The starting design was a 69-residue helical minibinder with no settled position on its target, xanthine-guanine phosphoribosyltransferase from Nitrobacter hamburgensis. All structures here were predicted, and each effect reflects a computed assessment of the interface, not a measurement.

Target sequence: MTANTTPGKAFPVSWDQFHRDCRALTWRLNETGPFHAVVAITRGGLVPAAIVARELGVRVIDTVCIVSYDHNQKSELKVLKDISDATAKLGGGTGKGLLIVDDLVDTGATARVVRAMIPDAHFAAVYAKPLGKPLVDTFITEVSQDTWIYFPWDLDLAFAPPLRDGAA

Starting binder sequence: HLTPLEKRKKMVKRLLSSARDQIAEPEENREELERFYDFFKEPGEVLARLDPSFEAVFQRVKELVEAMQ

The two are predicted to dock like this:
């Protein structure tokens, strides 16, 4: 990991661009379906999964929550929330007919965990970096490994003071 | 341990630094300048509150992007 020493190339993505990329992703996924459910990898996968599921007409949306923690000075991944039993049944136990959605596959560490859990699922991401690319079945744009992607929600305004009445 | 606000301030500083480099060669950095403009054009007022140099850089990028269109 080289991200902590100097900034790489910046790749800010506006809401409009992100929406267009998600629609392009949906278009590519349409040739693969139909899918029984969409599984978002939280949190980054939530926004693209909502767009993709709506556009593909998939009504069942589930999530997987994976976090990193330190153990003997190594980062390890832990599944905090797996898919529901109902979603697992829709995927036949191995994920067949399930669509996994993430925003970015960087090193592929999260993707490896998810693929071990539901190996027959189709794995989609909006963006991929070279180290993660082999673990993704469908993506829209590859960026270099040292690129910093800033998603539109990274500019969340929730911490700005509220404007006075009528001043929005 | 950066707070969410400190993380956003760091992000803005990085993007402004990148934009300043891109401004120096606008034809070669056309796509990057357009992405910067699109990313900030709607929330620019809030970003002025986060970094005092934002307004000057954004106005320069806006001029360049509009001139290339």
């Amino acid at each position: 990991m080289t991200a902590n020493t100097t900034p790489g190339k910046a790749f800010p993505v506006s809401w409009d661009q992100f929406h267009r990329d998600c629609r392009a992703l949906t278009w590519r996924l349409n040739e693969t379906g139909p899918f029984h459910a969409v599984v978002a990898i939280t949190r980054g996968g939530l926004v693209p999964a909502a767009i993709v599921a709506r556009e593909l007409g998939v009504r069942v949306i589930d999530t997987v929550c994976i976090v990193s923690y330190d153990h003997n000075q190594k980062s390890e991944l832990k599944v905090l929330k797996d898919i529901s039993d109902a979603t697992a049944k829709l995927g036949g136990g191995t994920g067949k007919g399930l669509l996994i959605v993430d925003d970015l596959v960087d090193t592929g560490a999260t993707a490896r965990v998810v693929r071990a859990m539901i190996p027959d699922a189709h794995f989609a991401a909006v963006y991929a970096k070279p180290l993660g690319k082999p673990l993704v079945d469908t993506f829209i744009t590859e960026v270099s490994q040292d690129t910093w992607i800033y998603f539109p929600w990274d500019l969340d305004l929730a911490f700005a003071p509220p404007l006075r009445d009528g001043a929005a | 341990h950066l707070t969410p606000l400190e993380k956003r301030k760091k992000m803005v500083k990085r993007l402004l630094s990148s934009a300043r480099d891109q401004i120096a060669e606008p034809e070669e950095n056309r796509e990057e300048l357009e992405r910067f403009y699109d990313f900030f054009k709607e929330p620019g007022e809030v970003l002025a509150r986060l970094d005092p140099s934002f307004e000057a850089v954004f106005q320069r990028v806006k001029e360049l992007v509009e001139a290339m269109q």

Each trial was built on, and compared with, the best design so far, called the reference.

Trial 1 made D38Q and F39L in the binder's second helix, and the ranking stayed about the same. Removing a charge and swapping a ring for a smaller aliphatic group left the binder's placement uncertain, with no contacts to interpret. The start remained the reference.

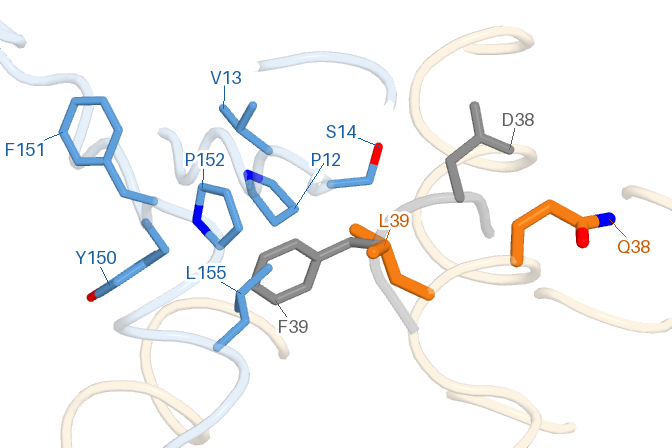
F39L and D38Q, with old side chains in gray, new ones in orange and target residues, including Pro12, Ser14 and Tyr150, in blue. Dashes in these pictures mark polar contacts in a single prediction; only those that persist from model to model count as bonds in the text.

Trial 2 combined R14F in the first helix with F36M in the second and ranked far higher. The binder now took a definite position. Its Phe14 lay against target Pro7, Lys9, Ala10 and Trp148, and its Met36 against target Pro12. An uncharged ring plausibly suited that partly nonpolar patch better than an arginine near the target's lysine, although the two substitutions could not be credited separately. Both were carried forward.

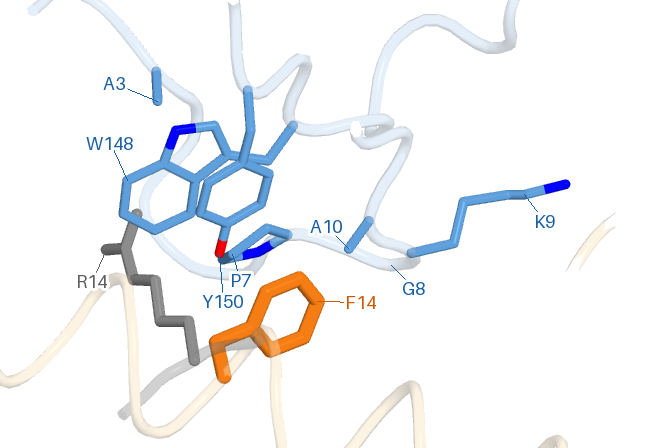
R14F with target Pro7, Lys9, Ala10 and Trp148.

In trial 3, F14Y and V46L gave a poorer predicted binder. Binder Tyr14 hydrogen-bonded to the backbone of target Gly8 and touched Pro7 and Tyr150, but left Lys9, Ala10 and Trp148. On the second helix, Leu46 met target Ala158 where valine had met Asp156 and Phe159. Binder Arg8 gained backbone hydrogen bonds, but Met11 lost its own to target Tyr150, and Leu15 left target Pro12. The larger side chains may have shifted the first helix along the target's strands.

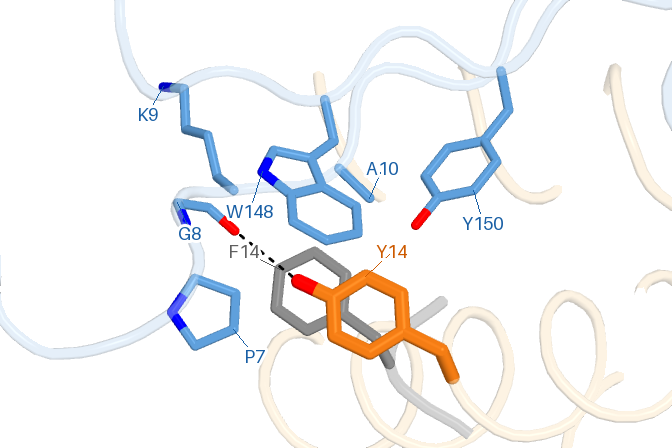
F14Y with target Pro7, Gly8, Trp148 and Tyr150.

Trial 4, D38Y with V46K, was disfavored by the calculation. Binder position 38 only grazed target Ser14 with either side chain, so the ring added little. Lys46 exchanged target Asp156 and Phe159 for Ala158, forming no salt bridge, and binder Met11 again lost its links to target Trp148 and Tyr150. Those losses apparently outweighed new packing on target Leu155.

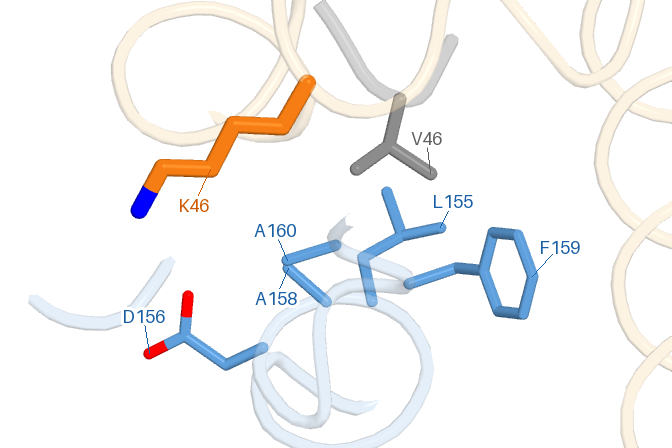
V46K with target Asp156, Ala158 and Phe159.

Trial 5 introduced R35W and E42W, and the design ranked far lower. In the reference, binder Arg35 rested on target Phe11 and Pro12, and Glu42 on target Ser14 and Trp15, each also hydrogen-bonding to the target backbone. With two tryptophans, the binder could no longer be placed reliably. Lost polar contacts or added bulk, at either site, could have been responsible.

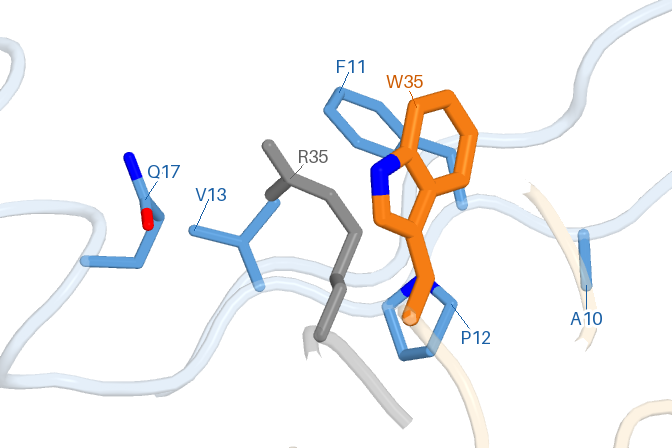
R35W with target Phe11, Pro12 and Gln17.

Trial 6 paired R8K with F14H in the first helix and left predicted binding essentially unchanged. Binder Lys8 traded arginine's packing on target Ala158 and Phe159 for a salt bridge and a backbone hydrogen bond with Asp156. His14 kept a flat ring against target Ala10 and Trp148 and hydrogen-bonded to Gly8 and Tyr150. Binder Met11 and Arg35 lost hydrogen bonds, perhaps cancelling these gains. Neither substitution was kept.

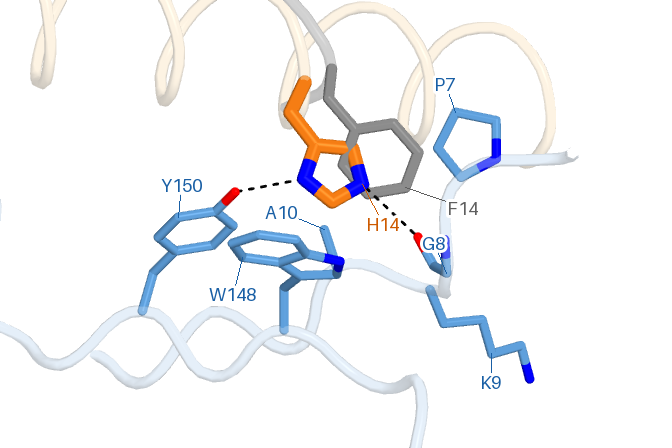
F14H with target Gly8, Ala10, Trp148 and Tyr150.

In trial 7, S18Y and V46N were predicted to strengthen binding. On the first helix, Ser18 had only brushed target Ala10, whereas Tyr18 covered both Lys9 and Ala10. Binder Asn46 gave up valine's packing for a hydrogen bond to the backbone of target Leu155, and neighboring Leu47 settled against the same residue. A short amide is a natural partner for exposed loop backbone, though either substitution might have supplied the gain. Despite some lost contact with target Pro12, this became the reference.

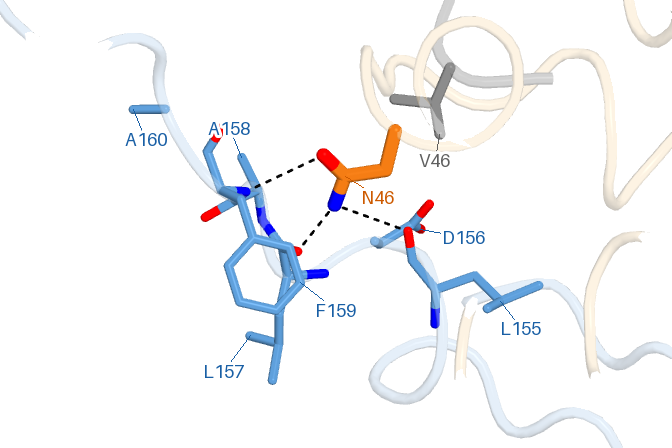
V46N with target Leu155, Asp156 and Phe159.

Trial 8 made R35V and M36K, producing a far poorer predicted binder. No dependable arrangement of the complex remained. Valine lacks the reach that had let binder Arg35 lie along target Phe11 and Pro12, and it is less comfortable in a helix. Lysine added a charge where Met36 had lightly touched that proline. Either could have unseated the second helix.

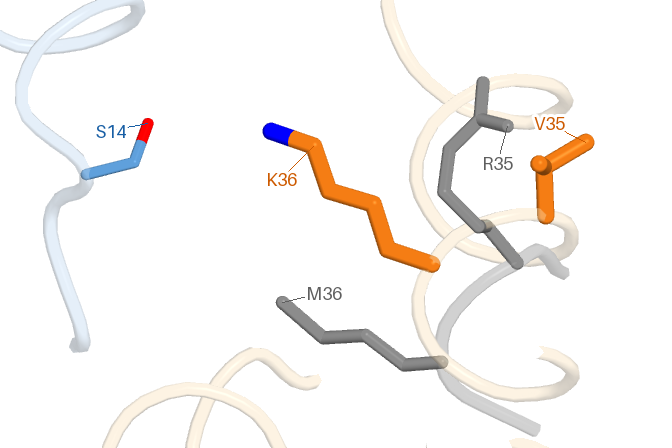
R35V and M36K with target Ser14, the old binder laid onto the new pose.

With Y18F and R49Q, trial 9 ranked lower. Binder Phe18 covered target Lys9 and Ala10 just as tyrosine had, and position 49 stayed at the fringe of the interface, so the local contacts explained little. Elsewhere, binder Glu45 came close to the like-charged target Asp156, and Glu42 lost a hydrogen bond to the backbone of target Asp16. Both may have contributed.

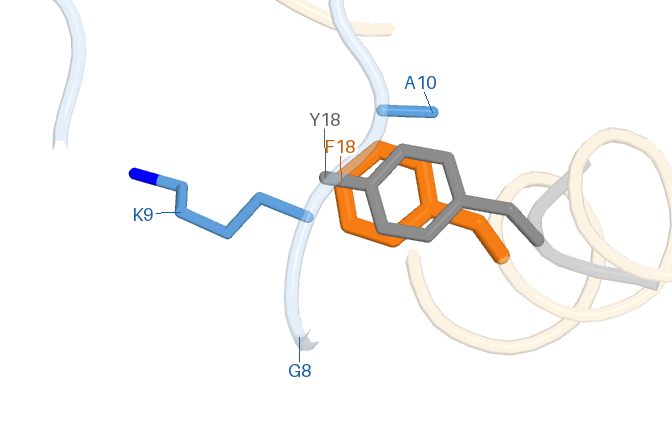
Y18F with target Gly8, Lys9 and Ala10.

Trial 10 tested R8K with N46V and came out about level with the reference, which was retained. The binder lost hydrogen bonds from these positions to the backbone of target Asp154 and Leu155, touching Pro162 and Ala158 instead. New contacts from binder Pro4 and Leu5 around target Asp165 may have compensated.

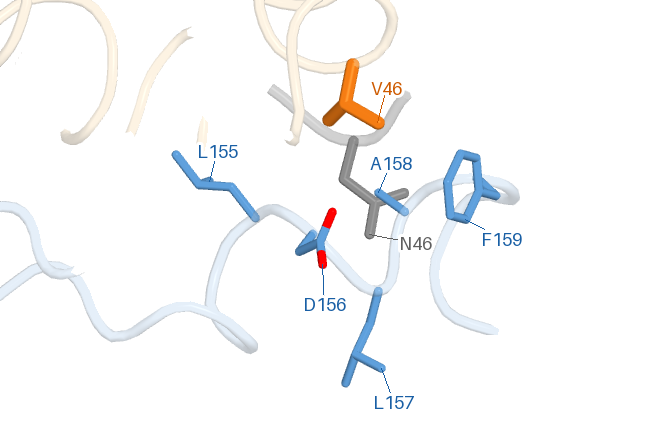
N46V with the target loop from Leu155 to Phe159.

Trial 11 joined E25D to N46V and was predicted to weaken binding. Binder position 25, in a loop, made no lasting contact with the target in either form. Val46 leaned on target Phe159, but its side chain could not hydrogen-bond to Leu155, and binder Val12, Leu15 and Glu42 each lost a contact. Suspicion therefore fell on the valine, though an indirect effect of the loop substitution remained possible.

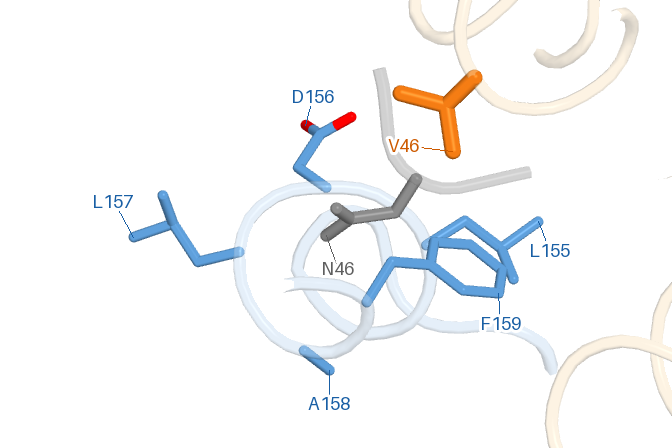
N46V with target Leu155, Ala158 and Phe159.

Trial 12, E42T with N46V, ranked lower. Binder Glu42 had lain against target Ser14 and Trp15 and hydrogen-bonded to the backbone of Trp15 and Asp16. These residues begin a helix, where free backbone NH groups typically welcome a carboxylate. The shorter threonine scarcely reached target Trp15. Binder Val46, now against target Leu157, again lacked asparagine's hydrogen bond, so the cost could not be assigned to one site.

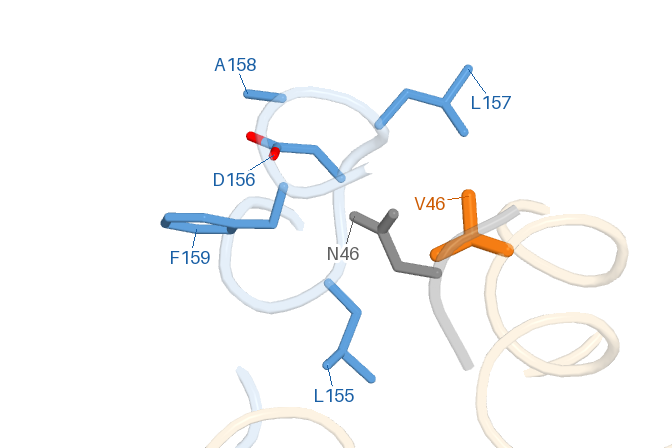
N46V with target Leu155, Asp156 and Leu157.

In trial 13, F39L and N46F were strongly disfavored by the calculation. Binder Phe39 had spanned target Pro12, Val13, Tyr150 and Leu155, joining two segments distant in sequence, and the variant had no well-defined binding position. Leucine may have underfilled that hydrophobic site, or a bulky ring at binder position 46 may have crowded the target loop.

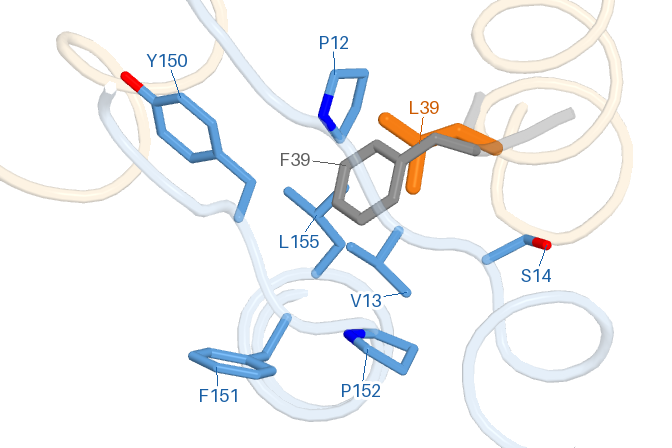
F39L with target Pro12, Val13, Tyr150 and Leu155.

Trial 14 made Y18S and P43Q and yielded a better predicted binder. Binder Ser18 replaced ring packing with a hydrogen bond to the backbone of target Ala10. Gln43 bonded to the backbone of target Pro152, whereas proline had merely skimmed Asp156. Removing a proline may also have relaxed the second helix, whose Arg35 and Met36 recovered contacts with target Pro12. Neither substitution was tested alone, and both were kept.

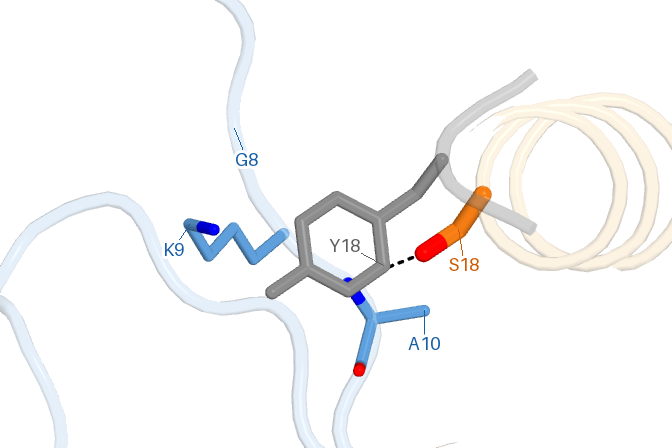
Y18S with target Gly8, Lys9 and Ala10.

The trial 14 design was the best overall. It ranked far higher than the start and had a confidently predicted interface, differing by R14F, F36M, P43Q and V46N.

Final binder sequence: HLTPLEKRKKMVKFLLSSARDQIAEPEENREELERMYDFFKEQGENLARLDPSFEAVFQRVKELVEAMQ

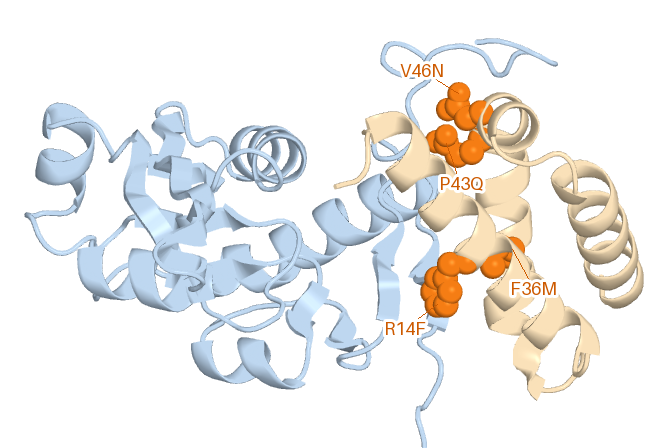
The whole final complex, with the target in pale blue, the binder in pale orange and side chains that differ from the start as orange spheres.

Against this target, the predictions favored a hydrophobic center bordered by hydrogen bonds to the target backbone. Binder Phe14 covered the strand surface around target Ala10, Trp148 and Tyr150, and Phe39 bridged target Pro12 and Leu155. Binder Met11, Val12, Leu15, Met36 and Leu47 filled in around them. Position 14 appeared to suit a compact ring, since a histidine variant held level while a tyrosine variant fell back.

Along the binder's second helix, the preferred design used polar side chains that reached the target backbone: Arg35 to Pro12, Glu42 to Trp15 and Asp16, Gln43 to Pro152, and Asn46 to Leu155. Binder positions 8 and 18 seemed more permissive. Because substitutions came in pairs, the warnings for single positions are inferences, but the calculations argued against replacing Arg35, Phe39 or Glu42, putting a positive charge at 36, leaving proline at 43, or placing a larger hydrophobic or basic side chain at 46.